Engineer: The target is an HD domain-containing protein from Alkaliphilus, possibly just one domain of it: MKKEAFLNSTINIDYVLDKIIDISILEQPFENDLVEAIYINKEQFKNLDQYKLKYLFKKILMSQKPSFGIRLLEEVNLLGIFIPELQKCVGFNQRNPYHNYDVFDHILKVLDNTPLDLTLRWAALLHDIAKPATFFLDKNGKGRFFGHDIKGAQVARKILGRLGYQEDFIKSVAALIETHMSRYNIMKEKGIKKLIDKVGEENIEKLFQLQRADIKGKREPYDFTNVEVIENMAKKFISSKE

The starting minibinder has 72 residues: GMTPEEKREEQIRRAKNFIKVVKKLIKKSKAYLEGDDEPMQDDQGEFTDPKELLADFEKQLKDAEEILAKLQ

Predicted starting complex, target first:
């Protein structure tokens, strides 16, 4: 496409979106011409319709390395336009010895460790979305994020609603985010039933996949004991109902 | 670029939100220990004993209230 046509038409928006998708899927470097085209068309991107946004994010999230496409959106100044809440995670220092990444880089590491499932990948992308809003530096200088799971589910509902997702999809993603910090050692016999009721039997395996991915986004060594115990409890509970 | 006053106001907002959330966690943890409800998880999953977790929430609350008092 010639540079002038690339810069001056409504066709340029769709061409630019297709280019972003191709770069994301193929994991290619991009030229400064892409950044210029986005800057010139900034107002059109601010007003991008829900179908084009959902299509863009579906293609990125369902790719081999979804972090590449999400980082591309940040690098070309689109992430803050599409999901300003996620842009706030960029460069956000967690102030915690167990995390070797800022919030955004952690999210992207978690995202790349999830299987190919759109519900799960949206949950991974948004699971820590409320860390900037819930951050508190304690007396010892340690970053704390109490309630980021509950608040994160609320923020995720708002984001996904804004993008035009259906309520059942939103509910599934939000439930995974709300419960991603569940621990076996403070859970009574009835607790596994409450967890399954909240997440749904159709999504409970995705919760365990999210928890494993989340652990892999932190400093080594990894400890999967919590997930393994909860997973076994859930399997036994579900099997006992048959 | 935040000014010192803007940083202080932000710290106050964060302390107030933290205190509100931790109070809810304390209430849930006490109910859990009395057999009524399951507690909220802490933000890092460091504790294996529910009584130790409640003690940490209570310490965090006290410390945050002291921090807020110094900021105001």

Where does it sit?

Analyst: Its two helices lie against the target's strands around Phe136 and Arg144 and the adjoining Phe146, while its connecting loop reaches toward the target's Arg183 and Ile186. All structures and binding changes here are computed, not measured.

Engineer: The binder's loop residue Glu46 forms a salt bridge with the target's Lys142. Does Glu46 to Trp make a better binder?

Analyst: No, a far worse one is predicted, with no reliable placement on the target. Losing the charge pairing may be responsible.

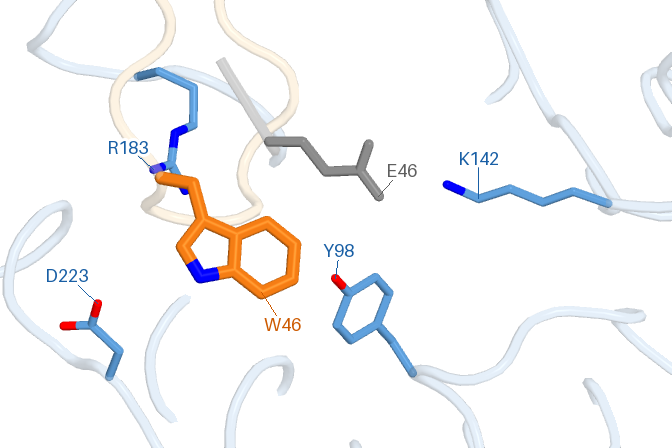
Glu46 to Trp near the target's Lys142 and Arg183, overlaid on the earlier pose, with the old side chain gray, the new orange and target residues blue. Dashes in these pictures mark polar contacts in a single prediction; the discussion ignores those that don't recur across predictions.

Engineer: Loop residue Asp36 only grazes the target's Lys194. What's the verdict on Asp36 to Glu?

Analyst: Unfavourable, with much weaker predicted binding and an uncertain pose. So slight a contact doesn't explain that.

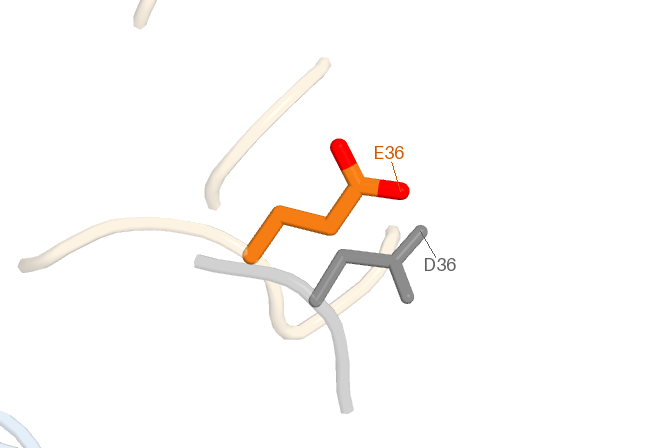
Asp36 to Glu, with no target residue close enough to draw.

Engineer: In the first helix, Arg14 hydrogen-bonds to the target's backbone at Pro132 and Phe135, and Tyr32 rests against its Ile186 and Lys188. Loop residue Thr48 has no lasting contact. Would I regret ordering Arg14 to Lys, Tyr32 to Arg and Thr48 to Asp together?

Analyst: Probably; predicted binding gets far worse, and no dependable pose emerges. Lysine may not reproduce arginine's hydrogen bonds, but no single mutation can be blamed.

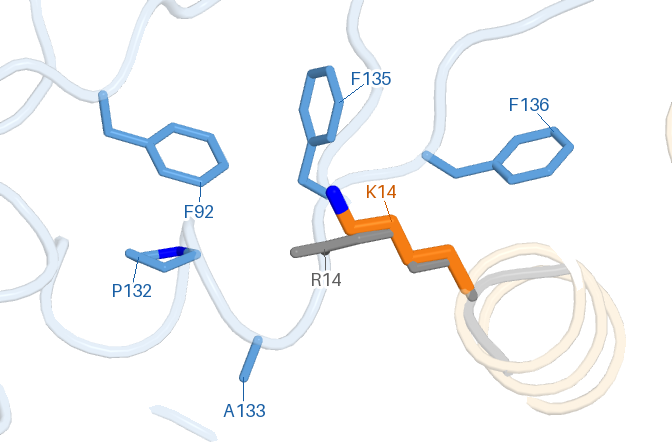
Arg14 to Lys, overlaid on the earlier pose, near the target's Pro132 and Phe135.

Engineer: Pro50, in the second helix, also touches the target's Ile186. Do Tyr32 to Met, Thr48 to Tyr and Pro50 to Phe improve the binder?

Analyst: No, the model makes it much worse and can't place it reliably. Added bulk could crowd this edge. The starting design remains the current lead.

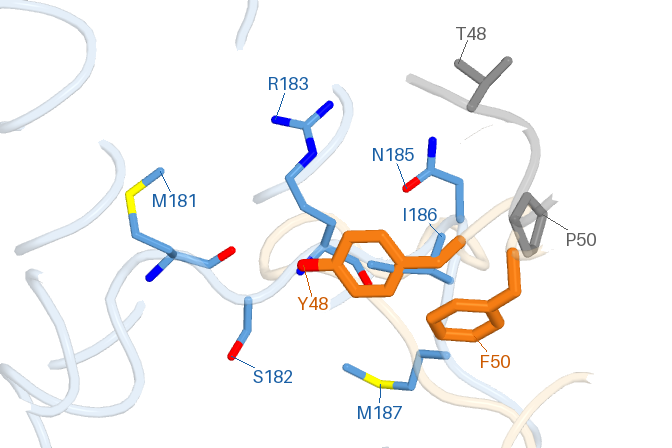
Thr48 to Tyr and Pro50 to Phe, overlaid on the earlier pose, near the target's Asn185 and Ile186.

Engineer: Leu25, in the first helix, lies against the target's Phe146. What's the verdict on Leu25 to Tyr?

Analyst: Favourable: predicted binding improves, making this the current lead. Tyrosine keeps that contact and hydrogen-bonds to the backbone of the target's Gly147. It probably suits a spot where a hydrophobic ring adjoins exposed polar backbone.

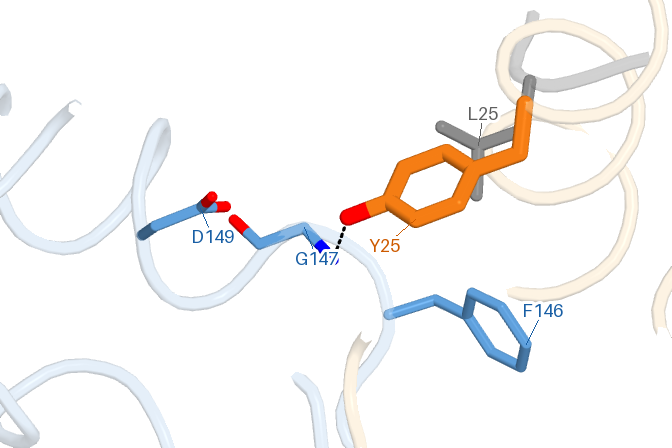
Leu25 to Tyr beside the target's Phe146 and Gly147.

Engineer: Loop residues Met40 and Gln41 hydrogen-bond through their backbones to the target's Tyr184. Gln60, in the second helix, touches its Arg144 and Phe146. Would I regret Met40 to Gln, Gln41 to Ser and Gln60 to Glu?

Analyst: No, they improve predicted binding, and all join the current lead. Gln40 only brushes Tyr184, Ser41 hydrogen-bonds to the target's Met181 backbone, and Glu60 pairs with Arg144 despite the target's like-charged Asp138 nearby. The new bonds may help, but the credit can't be divided.

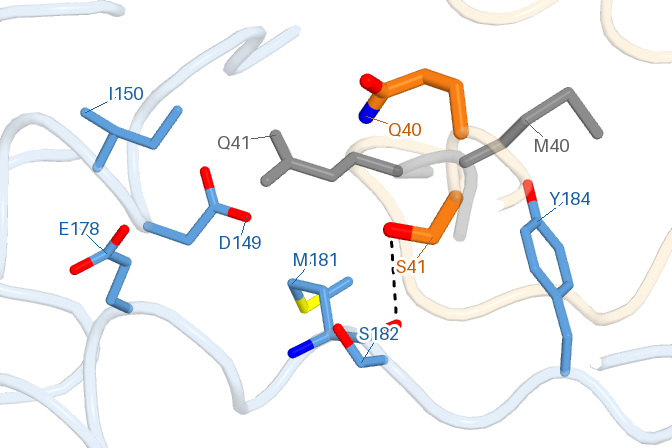
Gln41 to Ser and Met40 to Gln near the target's Met181 and Tyr184.

Engineer: Loop residue Asp43 pairs with the target's Arg144 and hydrogen-bonds to its Phe145 backbone. Does Asp43 to Tyr make a better binder?

Analyst: No, a worse one in the model. Tyrosine hydrogen-bonds to the target's Gly147 backbone and Asp149 instead, which apparently doesn't repay losing the original bonds.

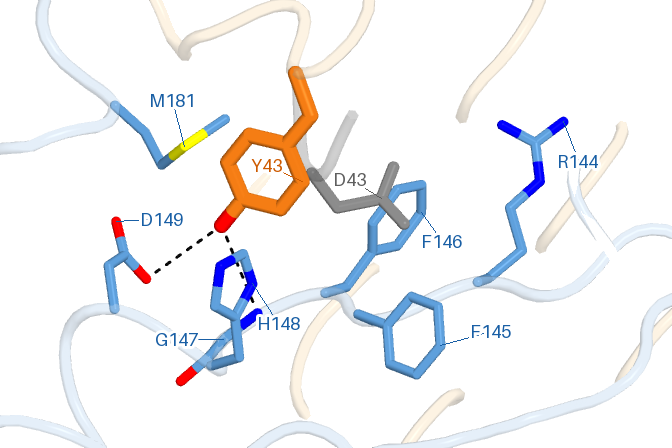
Asp43 to Tyr among the target's Arg144, Phe145, Gly147 and Asp149.

Engineer: Neighbouring Asp42 just skims the target's Met181. What's the verdict on Asp42 to Pro?

Analyst: Favourable: computed binding improves, and the current lead takes it on. Proline hardly touches Met181 either, and contacts elsewhere come and go, including the loss of Ser41's hydrogen bond. Contacts don't explain the gain; proline may stiffen the loop.

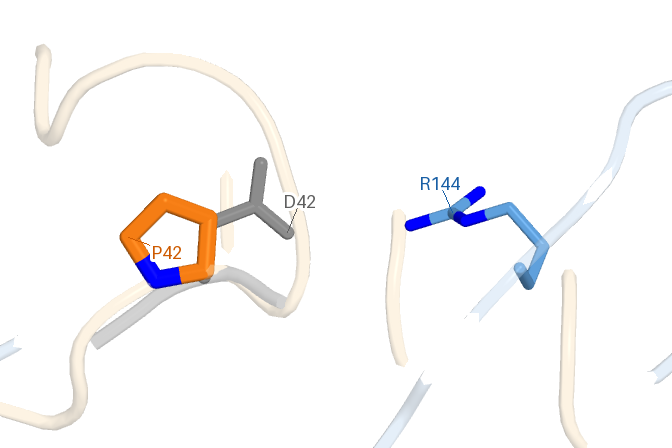
Asp42 to Pro near the target's Arg144.

Engineer: Glu46 now pairs with the target's Arg183 and Lys218, Gly45 brushes its Tyr98, and Glu66 in the second helix pairs with its Lys139. Would I regret Gly45 to Trp, Glu46 to Leu and Glu66 to Asp?

Analyst: Probably; predicted binding gets far worse. Trp45 and Leu46 meet the target's Tyr184, while the shorter Asp66 holds no steady contact. The lost salt bridges are plausible culprits, though this step doesn't isolate them.

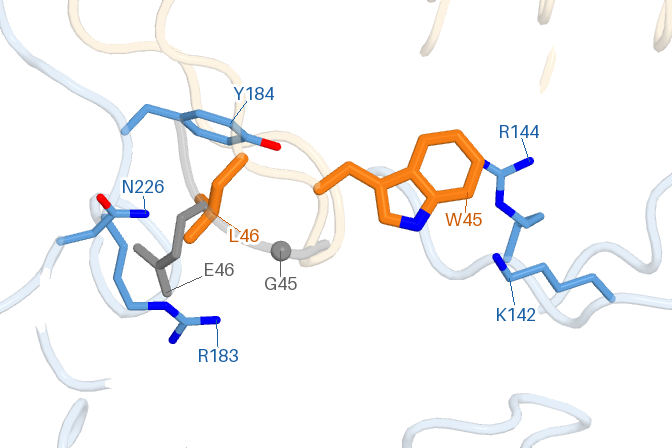
Glu46 to Leu and Gly45 to Trp near the target's Arg183 and Tyr184, with the old binder overlaid on the new pose.

Engineer: Starting from those same Arg183 and Lys218 pairings, does Glu46 to Asn alone improve the binder?

Analyst: No, it's predicted to be worse. Neutral asparagine makes only glancing contacts. Like tryptophan and leucine, it lacks the negative charge this basic patch seems to favour.

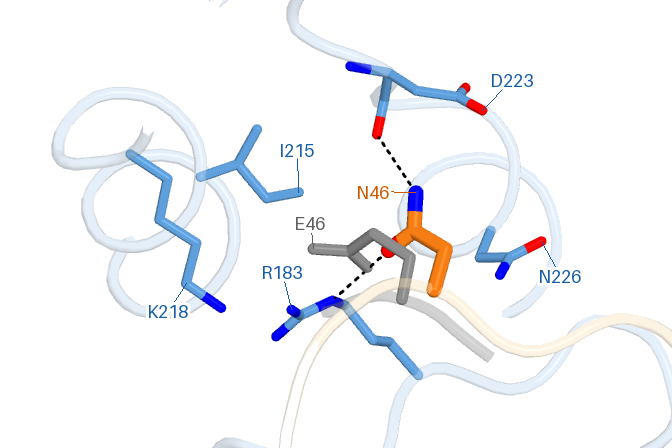
Glu46 to Asn near the target's Arg183, Ile215 and Lys218.

Engineer: Phe57, in the second helix, sits against the target's Phe146. What's the verdict on Phe57 to Gly?

Analyst: Unfavourable, with far weaker modelled binding. The contact disappears, as does the binder's Tyr25 bond to Gly147. Glycine probably leaves a hole in the hydrophobic cluster and may loosen the helix.

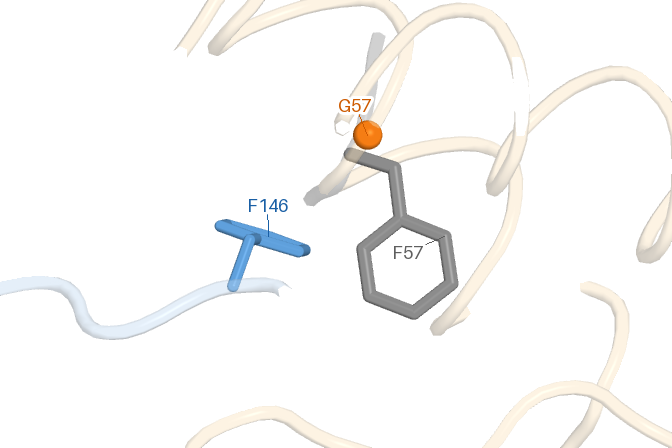
Phe57 to Gly beside the target's Phe146.

Engineer: Loop residue Pro39 leans on the target's Tyr184. Would I regret Pro39 to Trp?

Analyst: Probably; predicted binding falls steeply. Trp39 meets the target's Ile186 instead, with a backbone hydrogen bond, while the binder's Tyr25 loses Phe146 and Gly147. That suggests a rearranged loop disturbing the wider fit.

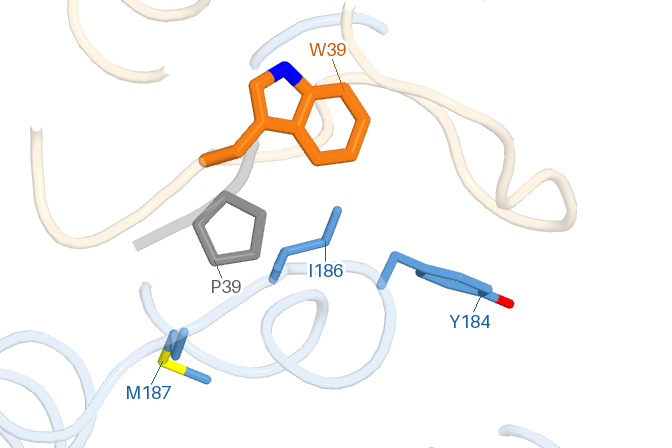
Pro39 to Trp near the target's Tyr184, Ile186 and Met187.

Engineer: In the helices, Ala15 touches the target's Phe136, Asp56 pairs with its Arg144, and Asp63 touches its Lys139. Do Ala15 to Phe, Asp56 to Tyr and Asp63 to Trp make a better binder?

Analyst: No, a far worse one is predicted. All three rings find contacts, but Asp56's salt bridge goes, the pose shifts, and the binder's Val22 leaves the target's Phe146. Together they may be too bulky.

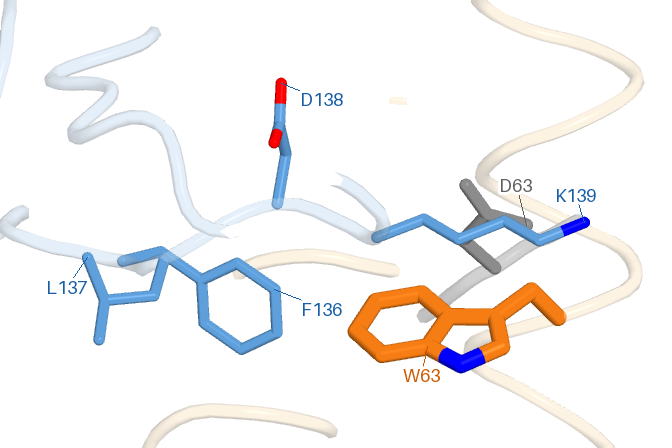
Asp63 to Trp near the target's Phe136, Asp138 and Lys139.

Engineer: Back at the contact with the target's Tyr184, what's the verdict on Pro39 to Phe?

Analyst: Unfavourable, with much weaker predicted binding. Like tryptophan, phenylalanine moves to the target's Ile186, and the binder's Tyr25 loses packing against Gly147. Proline's compact, rigid ring probably helps shape the loop.

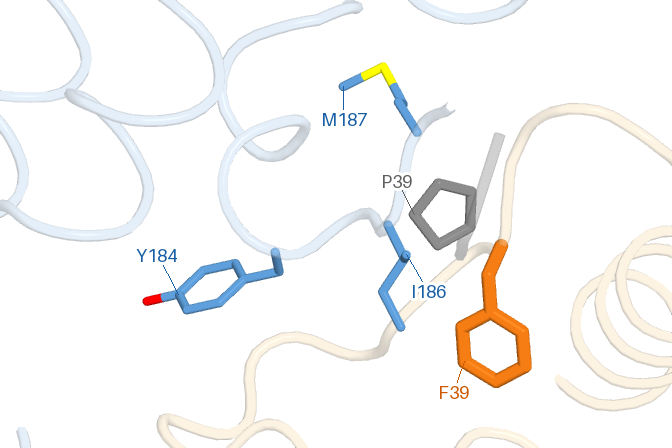
Pro39 to Phe near the target's Tyr184, Ile186 and Met187.

Engineer: Asp43 holds the target's Arg144 and Phe145, Phe57 its Phe146, and Asp63 its Lys139. Would I regret Asp43 to Glu, Phe57 to Leu and Asp63 to Gln?

Analyst: Probably; computed binding gets far worse. Glu43 keeps the salt bridge but loses the backbone hydrogen bond, Leu57 scarcely reaches Phe146, and Gln63 still touches Lys139. The binder's Tyr25 also loses its grip. Exact shape seems to matter, though the blame can't be apportioned.

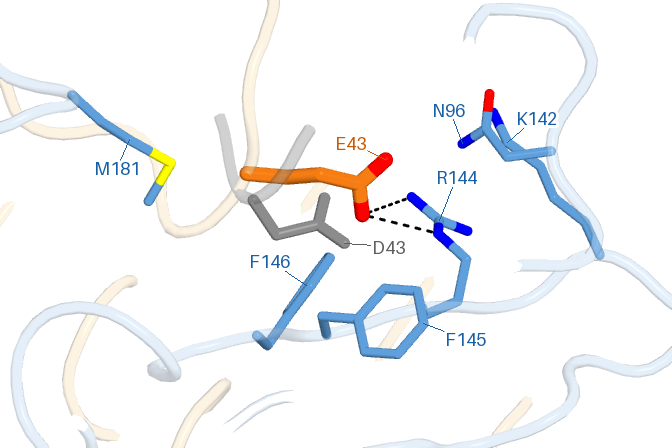
Asp43 to Glu near the target's Arg144, Phe145 and Phe146.

Engineer: Loop residue Phe47 lies against the target's Tyr184 and Asn185, and its backbone bonds to the target's Asn226. Does Phe47 to Gly improve the binder?

Analyst: No, it's far worse in the prediction. Glycine keeps only a faint touch on Tyr184, so the ring probably anchors the loop.

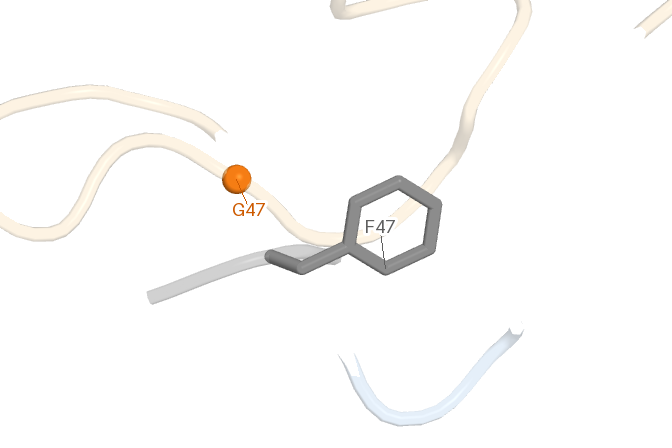
Phe47 to Gly, with the old binder overlaid on the new pose and no target residue close enough to draw.

Engineer: Which design comes out best?

Analyst: The one carrying Leu25 to Tyr, Met40 to Gln, Gln41 to Ser, Asp42 to Pro and Gln60 to Glu. Its predicted binding is far better than the start's, with a confidently modelled interface: GMTPEEKREEQIRRAKNFIKVVKKYIKKSKAYLEGDDEPQSPDQGEFTDPKELLADFEKELKDAEEILAKLQ

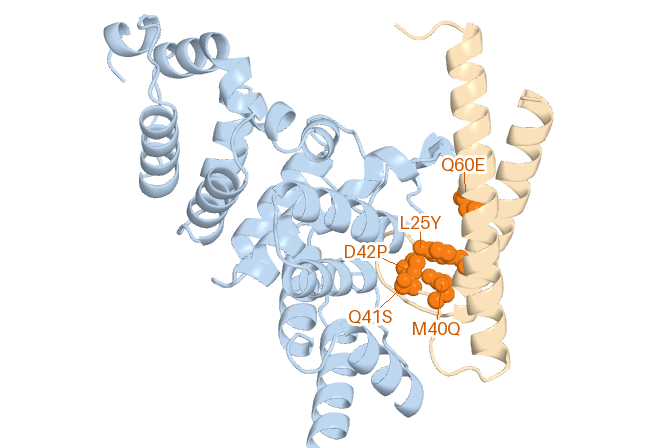
The final complex, with the target pale blue, the binder pale orange and the changed side chains as orange spheres.

Engineer: So what does this target want?

Analyst: The predictions favour a hydrophobic cradle for its Phe146, made of the binder's Phe18, Val21, Val22, Phe57 and Tyr25, with that tyrosine also bonding to the target's backbone. They favour acids facing its basic residues, especially binder Asp43 at Arg144 and Glu46 at Arg183 and Lys218; Asp56, Glu60 and Glu66 fit that pattern but aren't tested singly. In the binder's loop, they favour prolines at 39 and 42, aspartate at 36, and Phe47 against the target's Tyr184. They argue against removing those charges, hollowing out the aromatic contacts, or putting large rings at 39, 43 or 46, even where new contacts appear.